# An antibody Fv against a Dongia DNA transformation protein

The target is a DNA transformation protein from Dongia, possibly just one domain of it. The site is a largely hydrophobic patch of strands and loops, bordered by lysines and arginines.

Target: MSAAEKAIVAGLERKLTPLGPFRAKAMFSGYGLYLDGVIFGLVLKSGFYLKVDDGNRPDFRAAGSEPFRYMKRNGEVTIDSYWRCPPAVLDDTGTLQEWVRRAAAASRRIAAARKPRANRSRPAAPKRRRNPFL

Starting Fv: VH: EVQLVESGAEVVKPGASVKMSCKASGYTFTDYYIHWIKQTPGQGLEWIGAINLYDDQISYTQKFKVKATLTSDKSSSTAYMQLSSLTSEDSAVYFCARFGNIFPDGMDYWGQGTSVTVSS VL: DIVMTQSPASLTVSLGQRATISCRASKSVIIFGFDSLHWYQQRPGQPPKLLIYLASNLESGVPARFNGSGSGTDFTLNIHPVEEEDAATYYCQHNYERPSTFGSGTKLEIK

Backbone model:
């Protein structure tokens, strides 16, 4: 991972440690960011992204954010479960902490929808051409 | 068009070394890993290791840490793998494949394979 | 190391029928909220070709008769209807952690 990505993660750790156990896990493609064992965001080459579902997506739209996108062989892929953290949110630690809490909540909701459907009447997320967690 | 073109087949004696190449074109070389995969009859596909062309980090499967050496030449968009102290167990087809530094969405392009035959 | 167990090792399917191939990982391969599980097709004399990425996403140019499903540790590749060109060996693979590993492969034959 690049020095720039490591620096972003270090800065986030300082701001978010008051919320609970912070962990960044480096993988082949960037860092996954966890709070108390719950994934809440990604640090990728293109920036810092927060976990999103229908519960917090309106906040991102209102802030002028966008979902993570990248190019594949036959066009652009949109990852709608991760949206760019708005600069104004990143600049204010109290605001960032609140948005991280909402991202962790979105992550927990998405994870609950993946569980076996013994206690649910509807299948998991709608048919998807991209990320299975939408 | 994205392409990975591997060097030609090698027939070598036990104890020798071989260095194969994987020349990339049609994309930004430093935006991807190059992975190396061994294929033998009956053993299927084995991941050897990968080089991150952005930061030059290299990782190997434990089995291959001494056997294989991954390098690159960014000016020619070429990745290399050297195999040392060859034995008959190293006779295989060796693939290079790219994997994104952008998102972990599989190995979308593969080279055609380099056949290595170790014979006495 | 994560062990990827494929079954069956081979199967023979009539033209136009359904082929079902399973892959089980020895631990969950969910990373960043995605299933880091991919399917590849390898025809004789050719390199592997990516079919399905992240468990269920069809790679560009792959026919809709290929379908990936499952999550966590248990995954399935379905081919329906099976066509002549589907005669190949199929591999599952994780990129959850180092080392990445492949399943042992499933050889599909068409009768």
């Amino acid at each position: 991972m690049s020095a720039a990505e490591k620096a972003i993660v270090a800065g986030l750790e300082r701001k978010l440690t008051p919320l609970g156990p912070f962990r960044a896990k480096a993988m082949f493609s960037g860092y996954g960011l966890y709070l108390d064992g719950v994934i809440f965001g990604l640090v990728l080459k293109s920036g810092f992204y927060l976990k999103v579902d229908d519960g917090n997506r309106p906040d991102f739209r209102a802030a002028g954010s966008e979902p993570f996108r990248y190019m594949k062989r036959n066009g652009e892929v949109t990852i709608d479960s991760y949206w760019r953290c708005p600069p104004a949110v990143l600049d204010d630690t109290g605001t960032l902490q609140e948005w991280v809490r909402r991202a962790a909540a979105a992550s927990r909701r998405i994870a609950a929808a993946r569980k076996p459907r013994a206690n649910r009447s509807r299948p998991a997320a709608p048919k998807r051409r991209r990320n299975p967690f939408l | 068009e994205v392409q990975l073109v591997e060097s030609g087949a090698e027939v070598v004696k036990p104890g020798a070394s071989v260095k194969m190449s994987c020349k990339a074109s049609g994309y930004t070389f430093t935006d991807y890993y190059i992975h190396w995969i061994k294929q033998t009859p009956g053993q299927g596909l084995e991941w050897i290791g990968a080089i991150n062309l952005y930061d030059d980090q290299i990782s190997y499967t434990q089995k291959f840490k001494v056997k294989a050496t991954l390098t690159s030449d960014k000016s020619s968009s070429t990745a290399y793998m050297q195999l040392s102290s060859l034995t008959s167990e190293d006779s295989a087809v060796y693939f290079c494949a790219r994997f994104g530094n952008i998102f972990p969405d599989g190995m979308d392009y593969w080279g055609q394979g380099t056949s290595v035959t170790v014979s006495s | 190391d994560i062990v990827m167990t494929q079954s069956p090792a081979s199967l023979t399917v009539s033209l136009g029928q359904r082929a079902t191939i399973s892959c089980r990982a020895s631990k969950s391969v969910i990373i960043f909220g995605f299933d880091s599980l991919h399917w590849y097709q390898q025809r004789p004399g050719q390199p592997p070709k990516l079919l399905i990425y992240l468990a269920s996403n069809l790679e560009s140019g792959v026919p809709a008769r290929f379908n990936g499903s499952g999550s966590g540790t248990d995954f399935t590749l379905n081919i329906h209807p099976v066509e002549e060109e589907d005669a190949a060996t199929y591999y599952c693979q994780h990129n959850y952690e180092r080392p990445s590993t492949f399943g042992s492969g499933t050889k599909l034959e068409i009768k």

The structures and binding effects here are plausible, but all are computed and none measured. Residues marked HC or LC belong to the antibody's heavy or light chain, and unmarked ones to the target. Numbering runs sequentially along each chain. Each mutant is compared with the parent, the best design so far.

## The Tyr70 to Arg73 side and its neighbours

We begin with HC Asp108 to Ala and LC Asn57 to Asp. HC Asp108 hydrogen-bonds to Arg73 through its backbone, while LC Asn57 has no stable partner. The mutant is predicted to be far looser, so the parent stays. It finds no reliable binding position, leaving no contacts to explain the result.

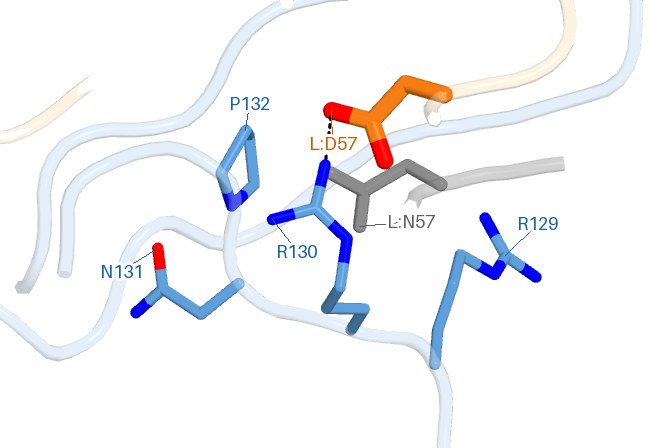
LC Asn57 to Asp beside Arg129, Arg130, Asn131 and Pro132, with the old side chain gray, the new one orange and the target blue. Each close-up shows one of several predicted models, with close polar atoms joined by dashes; the text follows the consensus of the predictions, so the two can differ.

Next come LC Phe34 to Trp and LC Tyr53 to Asn. The phenylalanine rests on Ile79 and Tyr82, the tyrosine on Lys72. The swaps weaken predicted binding and are dropped. The Fv shifts, LC Trp34 meets Pro132 instead, and LC Asn53 only grazes Lys72. Both original rings probably fit their places better.

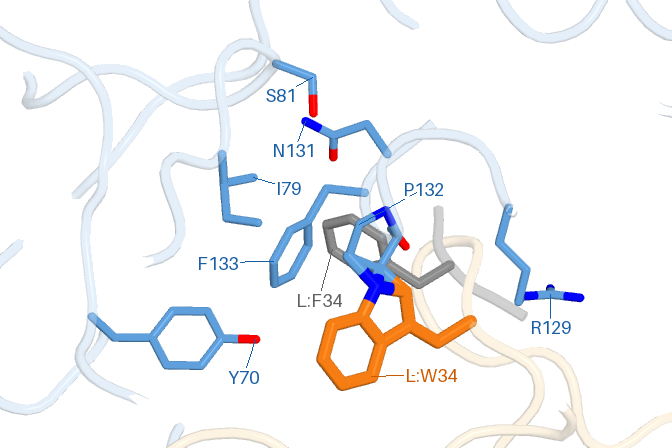
LC Phe34 to Trp near Ile79, Pro132 and Phe133.

HC Ile102 to Thr alters a residue against Phe68 and Tyr70, and comes with LC Pro99 to Arg, at a position without lasting contact. On this prediction binding strengthens, and the mutant becomes the parent. HC Thr102 keeps both partners, and LC Arg99 brushes Phe28. The Fv resettles and the HC Phe103 backbone bonds to Ser29, so the benefit may lie in overall seating.

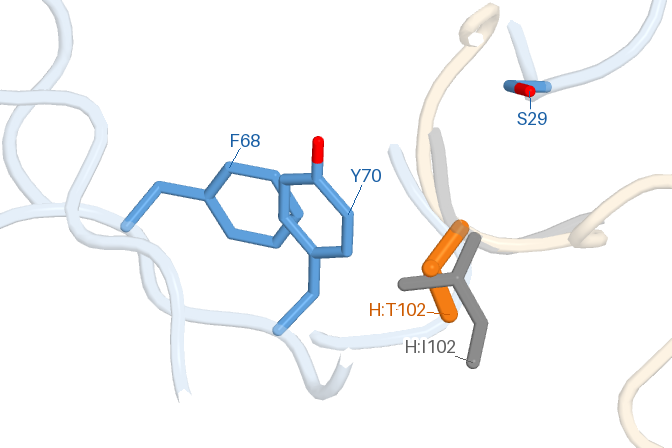
HC Ile102 to Thr with Ser29, Phe68 and Tyr70.

LC Phe34 to Met revisits the ring on Ile79 and Tyr82, while LC Glu59 to Ile replaces a salt-bridge partner of Lys72 and Arg73. With these swaps, the modelled hold loosens greatly, and we keep the parent. LC Met34 reaches only Ile79, and LC Ile59 touches Lys72 but cannot pair with its charge. Either loss could matter.

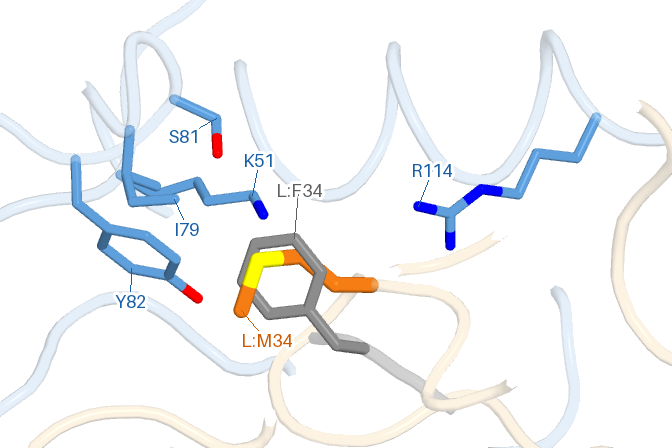
LC Phe34 to Met near Ile79 and Tyr82.

## The hydrophobic centre

Now take HC Pro104 to Phe and LC Ser36 to Phe. The proline skims Ser29, and the serine makes no consistent contact. The prediction is tighter binding, so both carry forward. HC Phe104 lies across Leu42, Phe68, Tyr70 and Ile79, LC Phe36 covers Met27, and HC Phe103 trades Phe68 and Tyr70 for Met27 and Gly30. Burying more nonpolar surface is the likely gain.

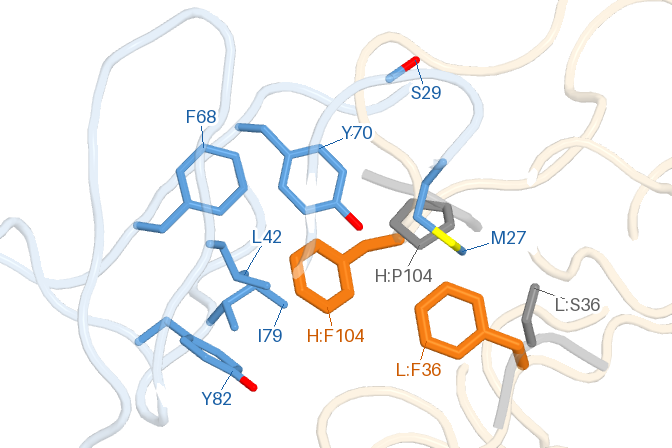
HC Pro104 to Phe and LC Ser36 to Phe among Met27, Leu42, Phe68, Tyr70 and Ile79.

HC Ala50 to Val and HC Phe99 to Glu both border Phe28, which the alanine grazes and the phenylalanine presses against. Together they make computed binding weaker and are set aside. HC Val50 reaches Phe28, but HC Glu99 finds no partner, and as the Fv shifts, HC His35 and HC Trp47 lose that ring. A carboxylate probably makes a poor wall for an aromatic pocket.

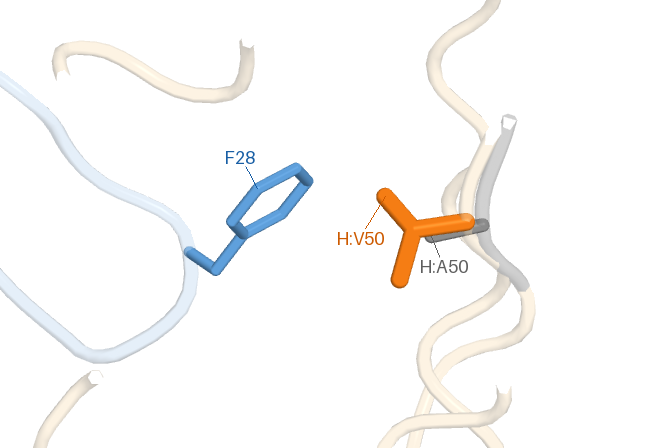
HC Ala50 to Val beside Phe28, with the old binder laid onto the new pose.

LC Glu97 to Asp shortens a side chain lightly touching Lys25, Ala26 and Met27. On this prediction binding is about the same, and the parent stands. The aspartate makes the same glancing contacts, suggesting that length matters little here.

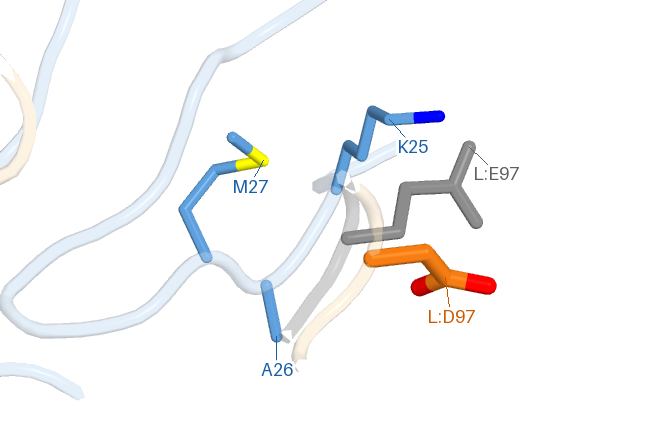
LC Glu97 to Asp with Lys25, Ala26 and Met27.

Next are HC Phe103 to Tyr and LC Arg98 to Glu. The ring nestles among Met27, Ser29, Gly30, Leu42 and Leu44. The arginine touches Met1, Ala26, Met27 and Phe28 and bonds to the Met27 backbone. The predicted grip slackens sharply, and both are discarded. Each new residue contacts only Met27 and Phe28, and HC Phe104 loses Leu42 and Ile79. The hydroxyl may be unwelcome beside the leucines.

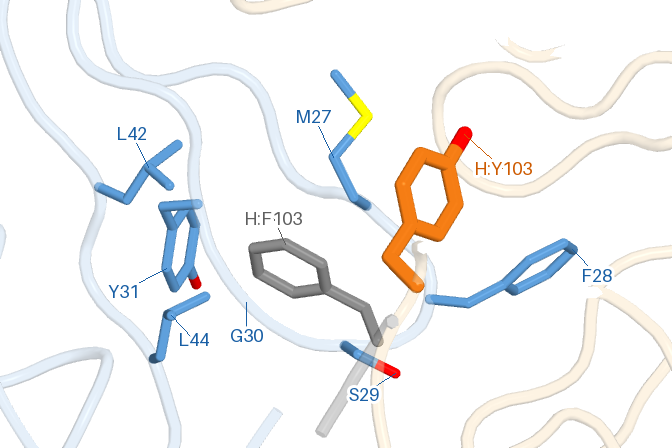
HC Phe103 to Tyr among Met27, Phe28, Leu42 and Leu44.

HC Phe104 to Ile changes only the ring spanning Leu42, Phe68, Tyr70 and Ile79. It is predicted to be looser, so phenylalanine stays. Isoleucine misses Leu42 while keeping the rest, suggesting that reach matters as well as hydrophobicity.

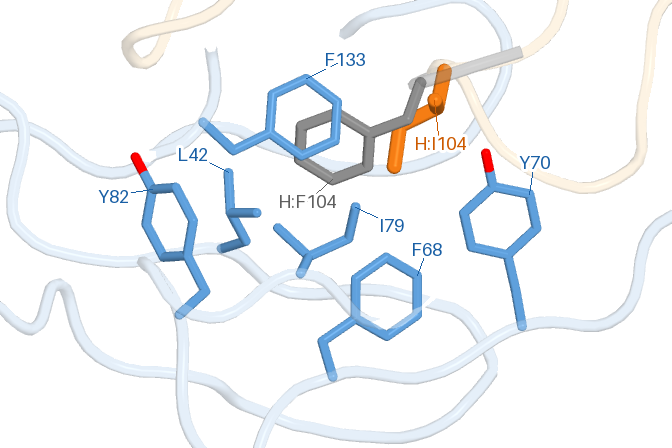
HC Phe104 to Ile with Leu42, Phe68, Tyr70 and Ile79.

LC Arg98 to Glu returns, replacing the same arginine against Met27 and Phe28, now with HC Tyr33 to Phe. That tyrosine contacts Phe28 and bonds to its backbone. The pair makes predicted binding essentially no different and is not kept. Both hydrogen bonds go, but both residues still touch Phe28. This points to HC Tyr103 as the likelier cause of the earlier large loss.

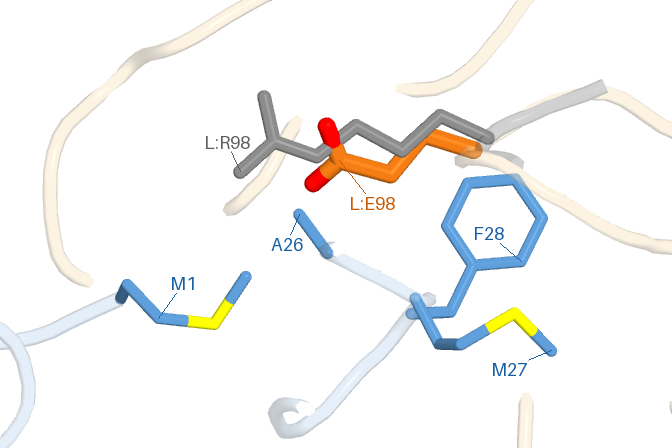
LC Arg98 to Glu near Ala26, Met27 and Phe28, with the old binder laid onto the new pose.

## The charged rim

HC Gln57 to Glu changes a residue that just reaches Met1. On this prediction binding is stronger, giving a new parent. The glutamate has no steady partner, so contacts do not explain it, though longer-range attraction to this basic target might.

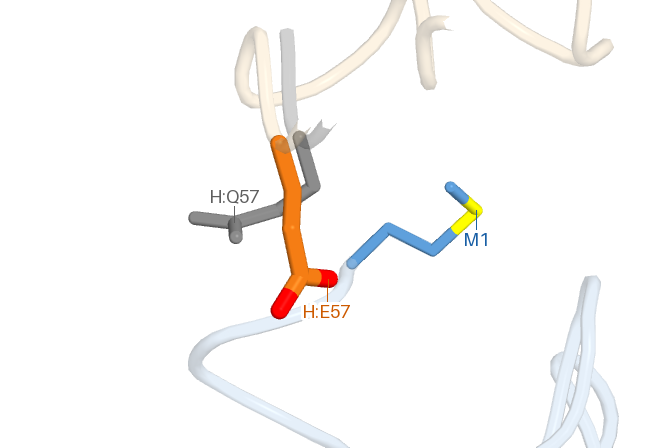
HC Gln57 to Glu near Met1.

HC Asp108 to Glu and HC Tyr109 to Asn replace residues that both hydrogen-bond to Arg73, the tyrosine also leaning on it. With them the modelled hold tightens, and both are kept. Neither retains Arg73, but HC Glu108 forms a salt bridge with Lys72, and HC Asp105 gains a hydrogen bond to Tyr70. The longer acid plausibly reaches a more useful partner.

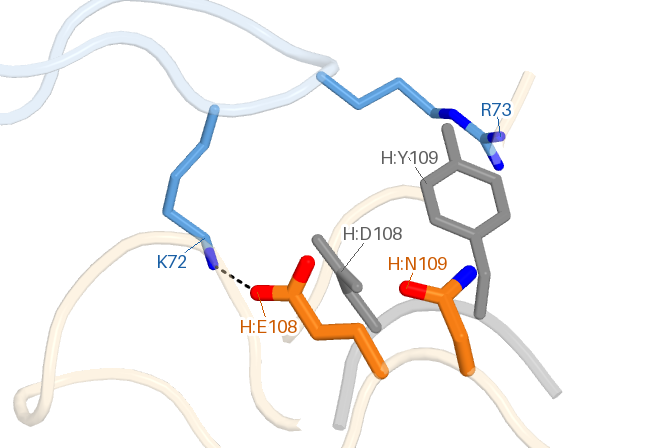
HC Asp108 to Glu and HC Tyr109 to Asn with Lys72 and Arg73.

Then come LC Ser60 to Arg and LC Arg98 to Ser. The serine touches Arg73 and Asn74, while the arginine lies along Ala26, Met27 and Phe28, sharing a backbone hydrogen bond with Ala26. Binding is predicted to be much looser, and the parent stays. LC Arg60 keeps only Asn74, and LC Ser98 merely grazes Phe28. Repulsion near Arg73 could contribute, as could lost length at LC 98, where glutamate seems tolerable.

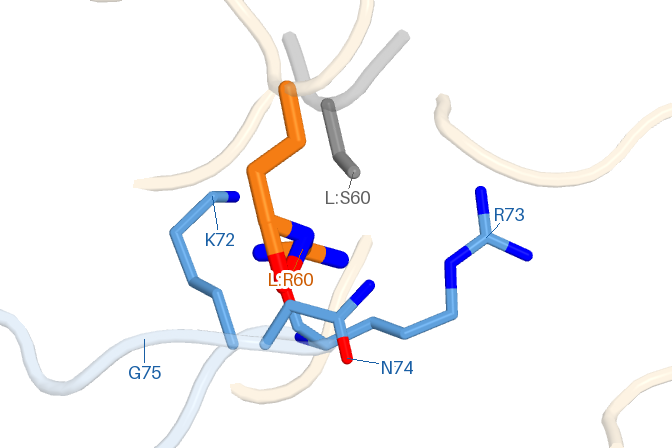
LC Ser60 to Arg near Lys72, Arg73 and Asn74.

LC Ser56 to Leu and LC Tyr96 to Glu alter, respectively, a residue without stable contact and one brushing Met27. They strengthen computed binding and join the parent. LC Leu56 remains unengaged, while LC Glu96 forms a salt bridge with Lys25, the likelier but unproven source of the gain.

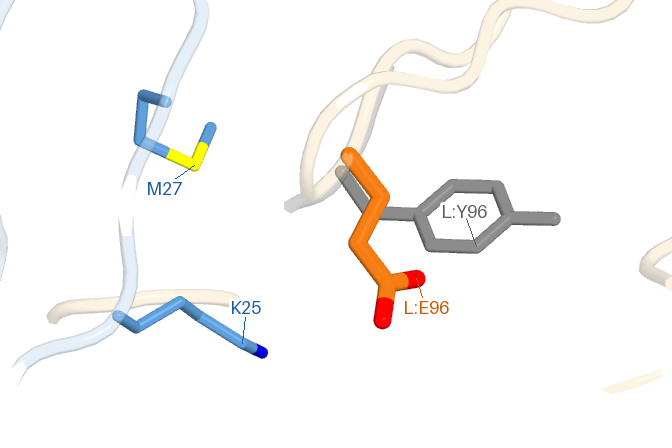
LC Tyr96 to Glu with Lys25 and Met27.

## Around Tyr70 and Lys72

LC Tyr53 to Asp replaces a ring lying against Lys72 and Phe133. On this prediction binding is far weaker, so tyrosine stays. The aspartate does pair with Lys72, but Phe133 contact goes and HC Asp105 loses Tyr70. With other acids already serving Lys72, the ring is probably worth more than another charge.

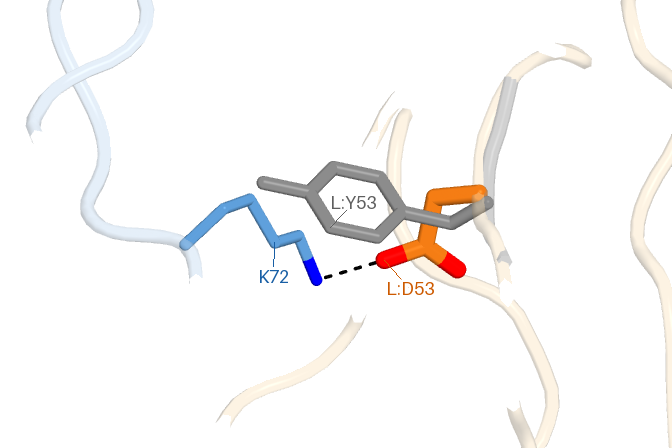
LC Tyr53 to Asp beside Lys72, with the old binder laid onto the new pose.

HC Asp105 to Met comes with LC Glu97 to Trp. The aspartate bonds to Tyr70 and pairs with Lys72, while the glutamate now pairs with Arg23 and touches Lys25. The predicted hold loosens greatly, and neither is kept. HC Met105 rests on Tyr70 and LC Trp97 on Lys25, Met27 and Tyr34, but this nonpolar contact apparently cannot repay the lost salt bridges and hydrogen bond.

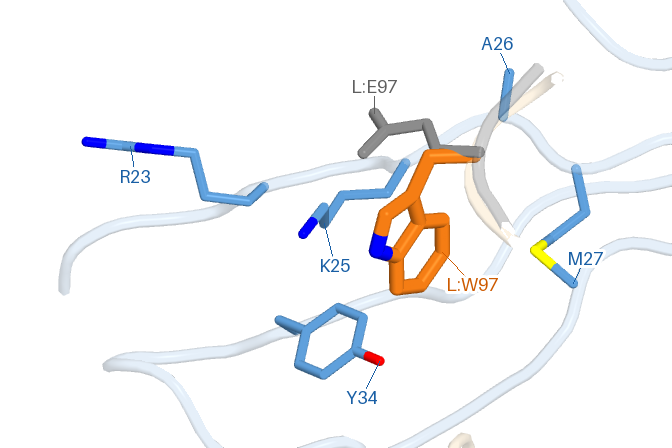
LC Glu97 to Trp among Arg23, Lys25, Met27 and Tyr34.

HC Thr102 to Asn and LC Leu54 to Met change residues against Phe68 and Tyr70, and against Phe133, respectively. The mutant is predicted to be looser, and the parent remains. LC Met54 keeps Phe133, but HC Asn102 loses Phe68 and HC Phe104 loses Leu42. A beta-branched residue at HC 102, like threonine or isoleucine, may seat this loop better.

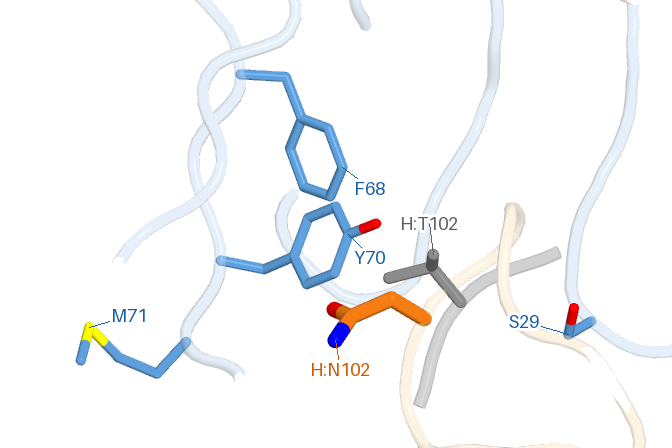
HC Thr102 to Asn with Phe68 and Tyr70.

## What the target wants

The best design is the parent that gained LC Leu56 and LC Glu96. It also carries HC Glu57, HC Thr102, HC Phe104, HC Glu108, HC Asn109, LC Phe36 and LC Arg99. Its interface is confidently modelled, and its predicted binding is far better than the starting Fv's.

Final Fv: VH: EVQLVESGAEVVKPGASVKMSCKASGYTFTDYYIHWIKQTPGQGLEWIGAINLYDDEISYTQKFKVKATLTSDKSSSTAYMQLSSLTSEDSAVYFCARFGNTFFDGMENWGQGTSVTVSS VL: DIVMTQSPASLTVSLGQRATISCRASKSVIIFGFDFLHWYQQRPGQPPKLLIYLALNLESGVPARFNGSGSGTDFTLNIHPVEEEDAATYYCQHNEERRSTFGSGTKLEIK

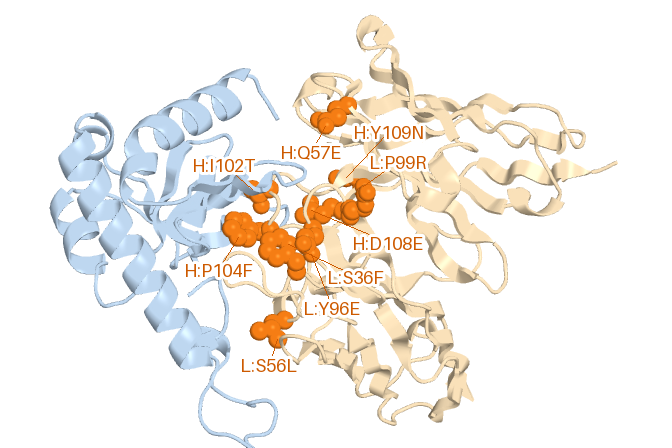
The final complex, with the target pale blue, the binder pale orange and side chains that differ from the start as orange spheres.

The predictions favor an aromatic centre. HC Phe103 and HC Phe104 cover the surface around Leu42, beside a branched residue at HC 102. HC Tyr33, HC His35, HC Trp47 and HC Phe99 surround Phe28. LC Phe32, never varied, joins LC Phe36 on Met27, while LC Phe34 covers Ile79 and Tyr82.

At the rim they favor acids facing basic residues: HC Asp105, HC Glu108 and LC Glu59 for Lys72, LC Glu96 for Lys25, and LC Glu97 for Arg23. They argue against shrinking HC Phe104 or trading LC Tyr53 for a small polar residue, even one that makes a salt bridge. Less certainly, since those swaps come in pairs, they suggest avoiding polar additions at HC 99 and HC 103, a short side chain at LC 98, and hydrophobic replacements for the rim acids.